# A minibinder at the surface of Rhodosorus marinus profilin

The target is profilin from Rhodosorus marinus, a member of a family of small actin-binding proteins. The site spans a helix near its C-terminus, the loop leading into that helix, and neighbouring strands and loops.

Target sequence: MGGKDPKLEKKLIAAASDWKRAVVFTEEKVLASNWEVQISDLKPFCTAFRDRDATIAAGFDLQADHFDVNRWHDDYSPMLANGRRGDALSGEGIALAKMGTTFVLVTFTYPVVSALAMSQLRDFCRAEFSS

The starting design is a helical minibinder of 69 residues: SLEDAGYSEEELAEGEKIAKKIQPRIVELEKQGDIEKLKKILEEIKNSRGSLMKQLRKNIKAILKSNEQ

The predicted pose of the binder on its target:
């Protein structure tokens, strides 16, 4: 993956012990990831926080997987949104954070709950991208 | 996992059954904002063994912490 930051990727992988998929990106490039993902897979997420109602109505599409969006927090930094596909035991959750021009997208599965994943994502963003 | 090392197959299976019963309840109580019932569950499993029980305690603690703010 072009434009990767090896130091950030090491930090992402260390932080991702409770996450299944994790990627740090900007509108232009993937900076770090723990799975095969291209910036073209991620561009729709770059505009998610511009229109809450449109995003909730459309949901999130990550590669072949469709997630409903069901929580939204855009009044603080990082801005955070999360959703889910499937049920609590066999499904997969997704969370998106925006901090400045940087985005972090993660997915998680049973037994991780959204509150834990969101807390970890917020802490990662604040530790790595604060300003 | 390392946390599961040294447990019998029977102990791990029982822990998994309990975790699968409790996890949906944790999720529903989080949705309802029922902090007191979440604290009660945390107390009930505070000494339960296994990596899944450790994860459930971690989940509840994360929910409780998110509600302190």
């Amino acid at each position: 993956m072009g434009g990767k930051d090896p130091k950030l990727e090491k930090k992402l992988i260390a932080a991702a012990s409770d996450w299944k998929r994790a990627v740090v990106f900007t509108e232009e490039k993937v900076l770090a990831s723990n799975w095969e993902v291209q910036i073209s897979d991620l561009k729709p997420f770059c505009t998610a926080f511009r229109d809450r109602d449109a995003t909730i109505a459309a949901g999130f599409d990550l590669q072949a997987d469709h997630f409903d969006v069901n929580r939204w927090h855009d009044d603080y930094s990082p801005m955070l949104a999360n959703g889910r596909r499937g049920d609590a035991l066999s499904g997969e959750g997704i969370a998106l954070a925006k901090m400045g021009t940087t985005f972090v997208l993660v997915t998680f599965t049973y037994p991780v709950v959204s509150a834990l994943a969101m807390s970890q994502l917020r802490d990662f963003c604040r530790a790595e991208f604060s300003s | 996992s390392l946390e599961d090392a040294g447990y019998s197959e029977e102990e791990l299976a029982e822990g998994e059954k309990i975790a699968k019963k409790i996890q949906p309840r944790i999720v529903e109580l989080e949705k309802q904002g029922d902090i007191e019932k979440l604290k009660k569950i945390l107390e009930e499993i505070k000494n339960s063994r296994g990596s899944l029980m450790k994860q459930l305690r971690k989940n509840i603690k994360a929910i409780l912490k998110s509600n302190e703010q």

All structures and changes in binding described here come from computation, not from experiment. Mutations are always in the binder, and each mutant is compared with the parent sequence, meaning the best design up to that point.

Initially, binder helix 1 lies against target A88, L89, Y110 and P111. Binder helix 3 runs along target P111, V113, A115 and L116, and its K58 forms a salt bridge with target D18.

## The target loops around L89 and P111

The first mutant carries Q23D in helix 1. The original glutamine rests against target L89, Y110 and P111 and hydrogen-bonds to the P111 backbone. In the Q23D variant, predicted recognition of the target is poorer than in the parent sequence. The mutant cannot be placed reliably on the target. Aspartate is shorter than glutamine and has no side-chain hydrogen-bond donor, and its charge is probably a poor match for this largely nonpolar patch.

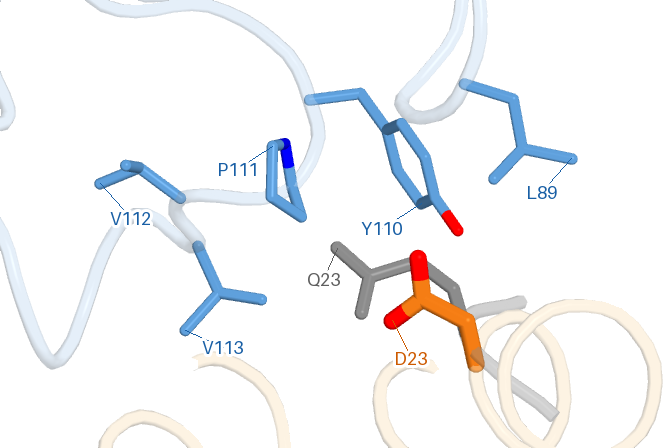
Q23D beside target L89, Y110, P111, V112 and V113, with the old side chain in gray, the new one in orange and target residues in blue. Dashes in these pictures mark polar contacts in a single prediction; the discussion ignores those that don't recur across predictions.

The next mutant combines K20L in helix 1 with L52Q and N59H in helix 3. K20 only grazes target L89 and Y110, L52 leans on P111, and N59 touches V113 while hydrogen-bonding to the P111 backbone. Where these mutations are made, the binder's predicted affinity slips. No dependable binding geometry emerges. Disturbing the contacts around target P111 is a plausible cause, although the three effects cannot be separated.

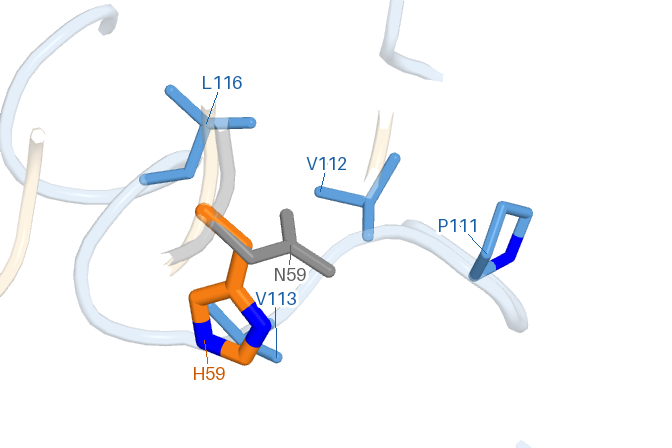
N59H, with the mutant laid onto the parent's pose, near target P111, V112, V113 and L116.

Q23S, E30D and N59Y together replace both binder amides that bond to the target P111 backbone, along with a loop glutamate at the fringe of target R71, S114 and A115. Against the parent sequence, this mutant is computed to be weaker. Its position on the target is uncertain. Serine may be too short and tyrosine too bulky to reproduce the amide contacts, but no single mutation can be blamed.

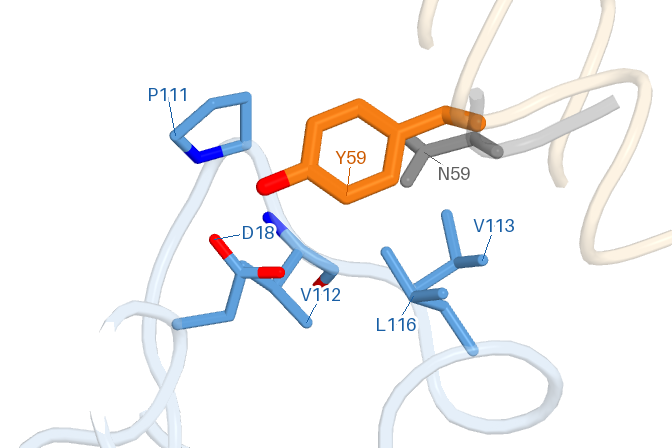
N59Y, with the mutant laid onto the parent's pose, near target D18, P111, V112, V113 and L116.

Q23H, E30D and N59S alter the same positions, again exchanging the two amides at target P111 and shortening the peripheral glutamate. In this variant, modelled recognition is poorer than in the parent sequence. It too lacks a trustworthy pose. Neither a large nor a small residue at binder position 59 has preserved predicted binding, which suggests a preference for asparagine, though each comes with other mutations.

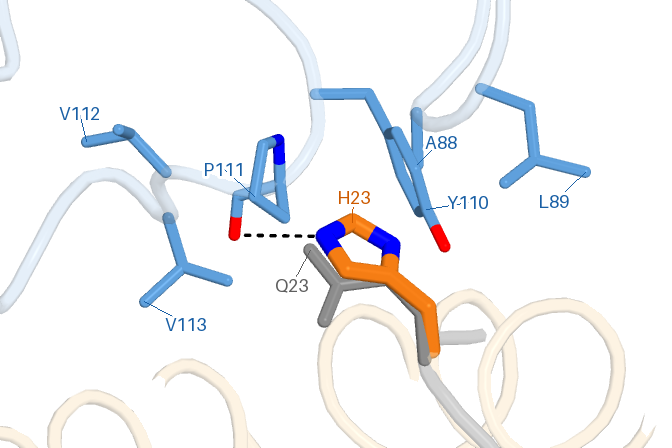
Q23H near target A88, L89, Y110, P111, V112 and V113.

## The surface around target R71 and H73

V27E replaces a helix 1 valine that sits against target A88. Where V27E is made, the binder's predicted affinity climbs, and the mutant becomes the parent sequence. The glutamate now contacts target V113. Binder K20 settles against target Y110 and N59 gains a hydrogen bond to the V113 backbone, while Q23 loses touch with L89. The glutamate has no salt bridge in this model, so the gain may reflect a better seating of the binder as a whole.

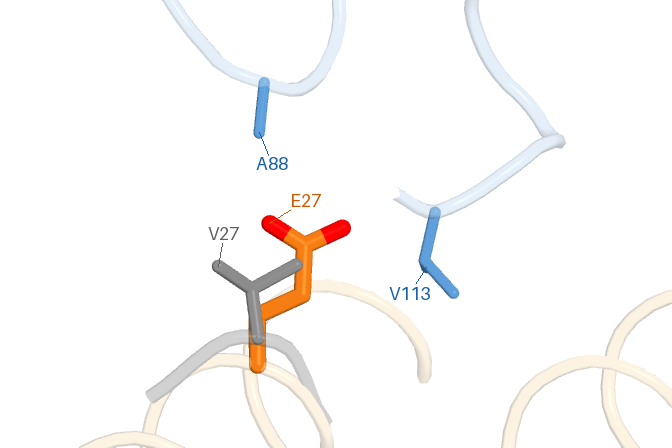
V27E with target A88 and V113.

The following mutant carries E30D and K31F in the loop after helix 1, plus S66I in helix 3. In the current parent, E30 forms a salt bridge with target R71, K31 has no persistent partner, and S66 just brushes target A115. Set against the parent sequence, the mutant is predicted to be far stronger, and all three mutations are carried forward.

The binder shifts on the target. F31 nestles among target H73, L80, A115, M118 and R122, D30 lies against R71 and hydrogen-bonds to H73, and I66 meets S119. In helix 1, Q23 regains target L89, P24 moves from L89 to A88, and I26 takes over from E27 at V113. Burial of the phenyl ring in a partly hydrophobic pocket is the likeliest source of the gain, although this mutant does not isolate it.

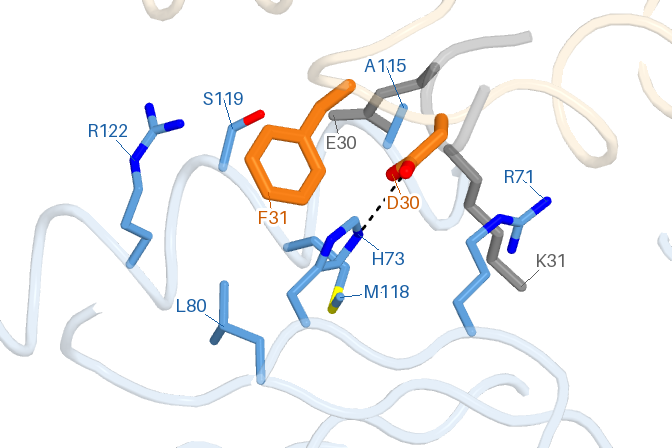
K31F and E30D, with the old binder laid onto the new pose, near target R71, H73, L80, A115, M118, S119 and R122.

E28A and Q32E flank these loop positions. E28, in helix 1, hydrogen-bonds to target R71 through its backbone, and Q32 both touches and hydrogen-bonds to target Y76. In the double variant, predicted recognition is improved over the parent sequence, which it replaces. A28 keeps the backbone bond, an interaction that needs no particular side chain. E32 lies against both target H73 and Y76 and hydrogen-bonds to each. A carboxylate is a good acceptor for these ring donors and may explain the improvement, but the alanine could also contribute by favouring the helix.

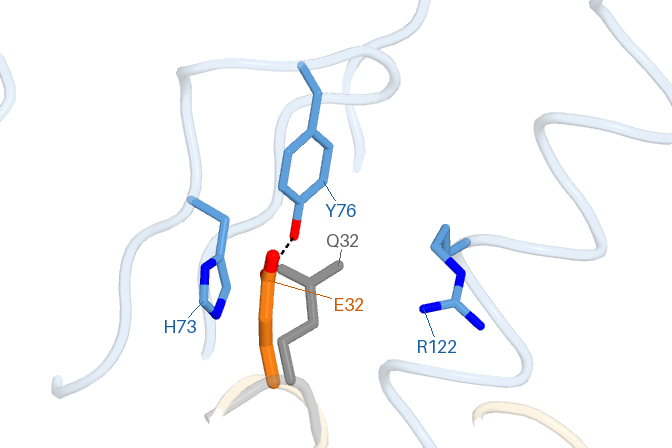
Q32E with target H73, Y76 and R122.

K20R and L29A change a helix 1 lysine that contacts target L89 and a loop leucine that is only marginally near target R71 and A115. Where this pair is introduced, the binder's expected affinity falls sharply, and the parent sequence stays. The model gives no reliable placement, and the modest original contacts do not explain so large a loss. L29 may help shape the loop that presents F31, but an effect of the arginine cannot be excluded.

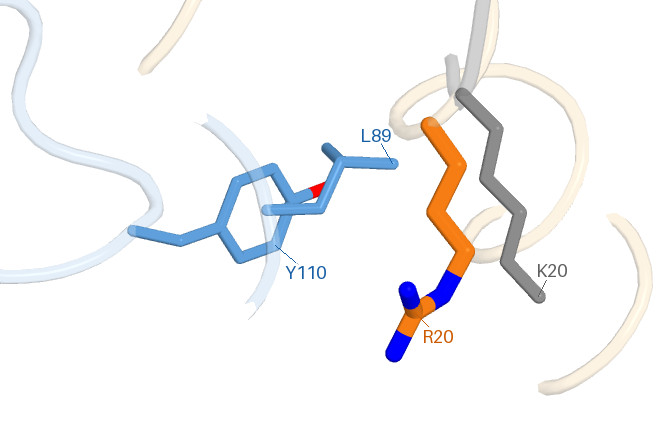
K20R beside target L89 and Y110.

K20V, F31A and N67D affect separate parts of the site. K20 touches target L89, F31 occupies the pocket by target L80 and M118, and N67 in helix 3 hydrogen-bonds to target S119 and R122. Compared with the parent sequence, this mutant is predicted to be far weaker. Its binding mode is unresolved. Alanine would leave the pocket mostly empty, a likely cost, though the other two mutations may share responsibility.

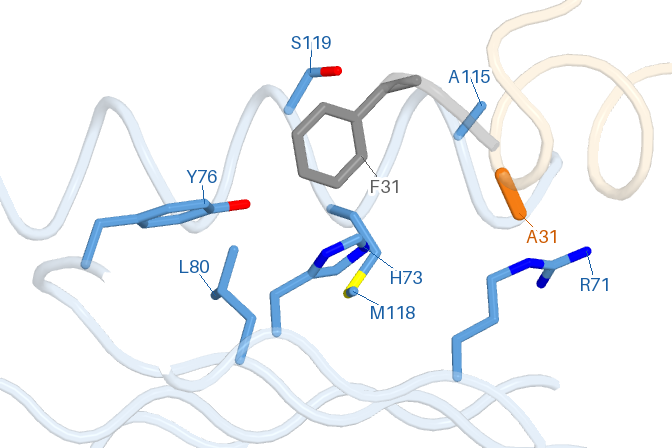
F31A, with the mutant laid onto the parent's pose, near target R71, H73, Y76, L80, A115, M118 and S119.

## The contacts along binder helices 1 and 3

Q23Y puts an aromatic ring in place of the glutamine, which now lies among target A88, L89, Y110 and P111. In the Q23Y variant, computed recognition is poorer than in the parent sequence. The tyrosine keeps these neighbours, reaches target V113, and hydrogen-bonds to R84 and the V112 backbone. Binder L52 also meets target Y110, while E27 loses A88. The added contacts do not account for the decline. One possibility is that tyrosine competes with binder E27 for the space near target R84 and A88.

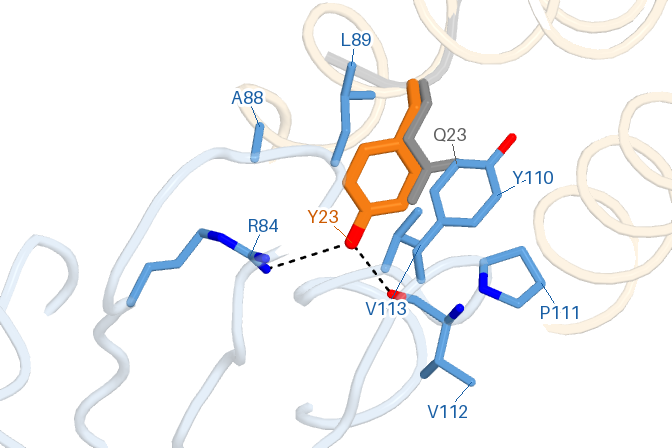
Q23Y among target R84, A88, L89, Y110, P111, V112 and V113.

N59T replaces the helix 3 asparagine that bonds to the target P111 backbone and now touches L116. Where N59T is made, the binder's modelled affinity slips. Threonine retains both interactions, but the surroundings adjust. Binder Q23 and L52 gain hydrogen bonds to target A88 and Y110, respectively, while P24 loses A88 and E32 loses its bond to H73. The shorter, branched side chain may seat the helix differently, in keeping with the earlier hint that asparagine suits this position.

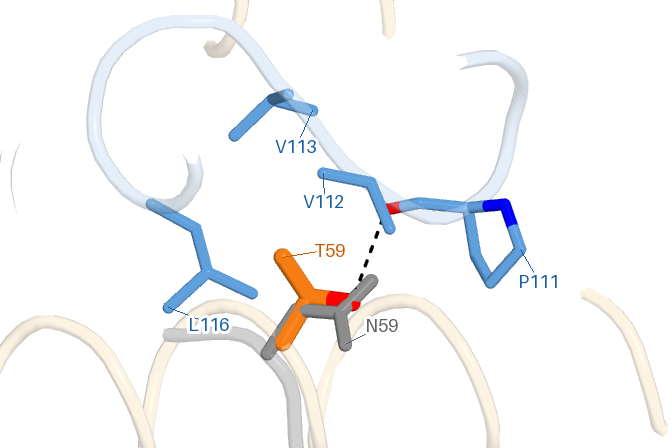
N59T with target P111, V112, V113 and L116.

Q23H is next made alone, replacing the glutamine that contacts target A88, L89, Y110 and P111. Against the parent sequence, it is predicted to be about equivalent and is not adopted. Histidine touches the same residues. Together with the aspartate and tyrosine results, this suggests that the position suits a medium-sized, neutral polar side chain. It also makes Q23H a less likely culprit in the earlier triple mutant, although that had a different parent.

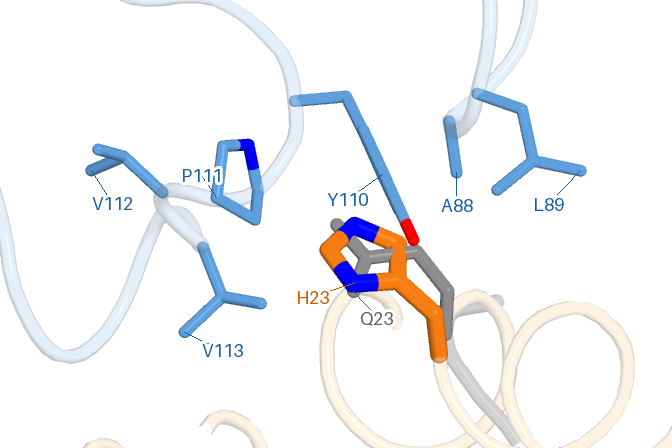
Q23H among target A88, L89, Y110, P111, V112 and V113.

I66S restores the starting residue in place of the helix 3 isoleucine that rests against target S119. In the I66S variant, predicted recognition roughly equals that of the parent sequence, which is retained. S66 hydrogen-bonds to target D123 and, through its backbone, to R122, while binder E32 loses its bond to target H73. Polar contacts apparently compensate for the lost packing. The isoleucine is therefore unlikely to be the main source of the large gain that accompanied it.

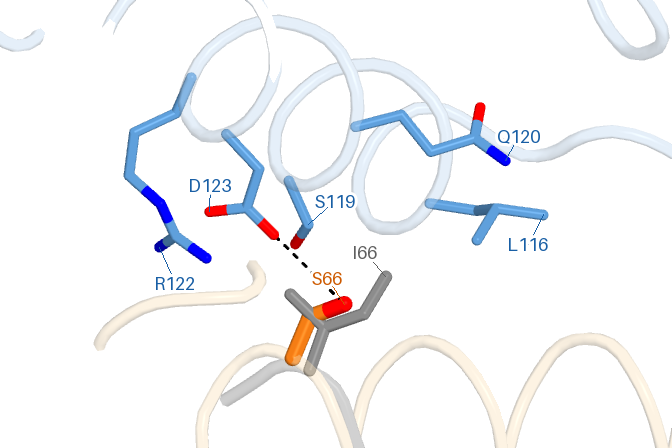
I66S near target L116, S119, Q120, R122 and D123.

P24L exchanges a helix 1 proline that touches target A88. Where P24L is made, the binder's expected affinity declines. The leucine contacts target L89 instead, and binder Q23 and E27 also lose A88, while F31 loses H73. New contacts from binder Q23, L52 and N59 to target L89, Y110 and V113 evidently do not compensate. Proline may set a helix shape that lets the binder reach A88 and the pocket together.

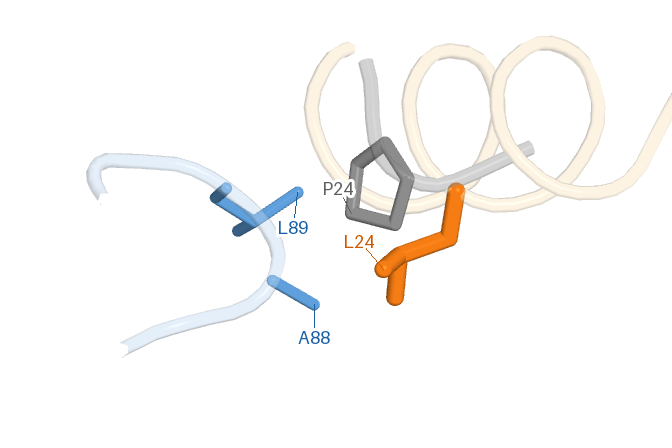
P24L beside target A88 and L89.

## The surroundings of target A115

A19T, F31Y and I63K involve helix 1, the loop and helix 3. A19 is at the edge of target Y110, F31 fills the pocket beside target A115, and I63 covers A115 and L116. Relative to the parent sequence, this mutant is computed to be far weaker. The binder shifts, and Y31 has no lasting contact with the target. T19 reaches target Y110, while K63 keeps A115 but brings its positive charge close to R71. A hydroxyl that the pocket cannot accommodate and repulsion from the arginine are both plausible causes, and they cannot be told apart here.

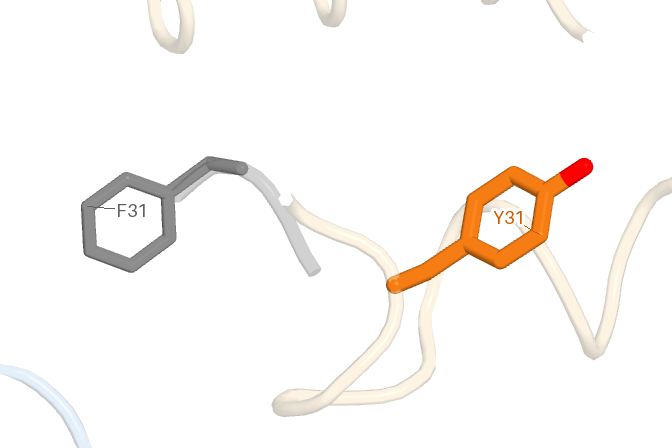
F31Y, with the old binder laid onto the new pose and no target residue close enough to be drawn.

Another mutant pairs L38F with I66S. L38, in helix 2, has no regular contact with the target, and I66 lies against target S119. In this variant, predicted recognition is about level with that of the parent sequence, which remains in place. F38 reaches target A115, and S66 again bonds to R122 and D123. Since I66S alone is also neutral, the added ring appears to contribute little.

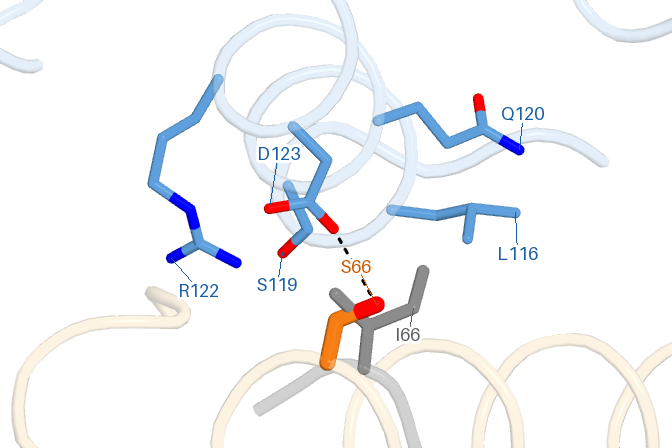
I66S, from the double mutant, near target L116, S119, Q120, R122 and D123.

## The complete interface

The best design overall carries V27E, E28A, E30D, K31F, Q32E and S66I. It is predicted to bind far more strongly than the starting design, and its interface is modelled with confidence.

Final sequence: SLEDAGYSEEELAEGEKIAKKIQPRIEALDFEGDIEKLKKILEEIKNSRGSLMKQLRKNIKAILKINEQ

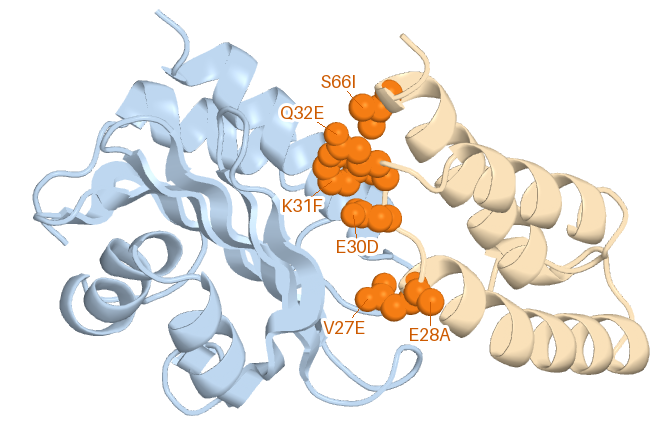
The final complex, with the target in pale blue, the binder in pale orange and the side chains that differ from the start as orange spheres.

The predictions favor a nonpolar aromatic ring at binder position 31, in the pocket formed by target H73, L80, A115, M118 and R122. Both mutants that replace this phenylalanine fare far worse, although each carries other mutations. Around it they favor acidic side chains: D30 at target R71 and H73, E32 at H73 and Y76, and E27, which in the final model forms a salt bridge with R84 and hydrogen-bonds to S114.

At the target loops, the preference is for glutamine or histidine at binder position 23, proline at 24, and asparagine at 59 against the P111 backbone. The favored design also keeps hydrophobic I63 over target A115 and L116, and the N67 amide at S119 and R122, though neither is tested alone. Position 66 accepts isoleucine or serine.

The substitutions to avoid are aspartate or tyrosine at binder position 23, leucine at 24 and threonine at 59. On evidence from combined mutations only, the predictions also disfavor alanine or tyrosine at 31, a positive charge at 63 near target R71, and changing K20 and L29 together.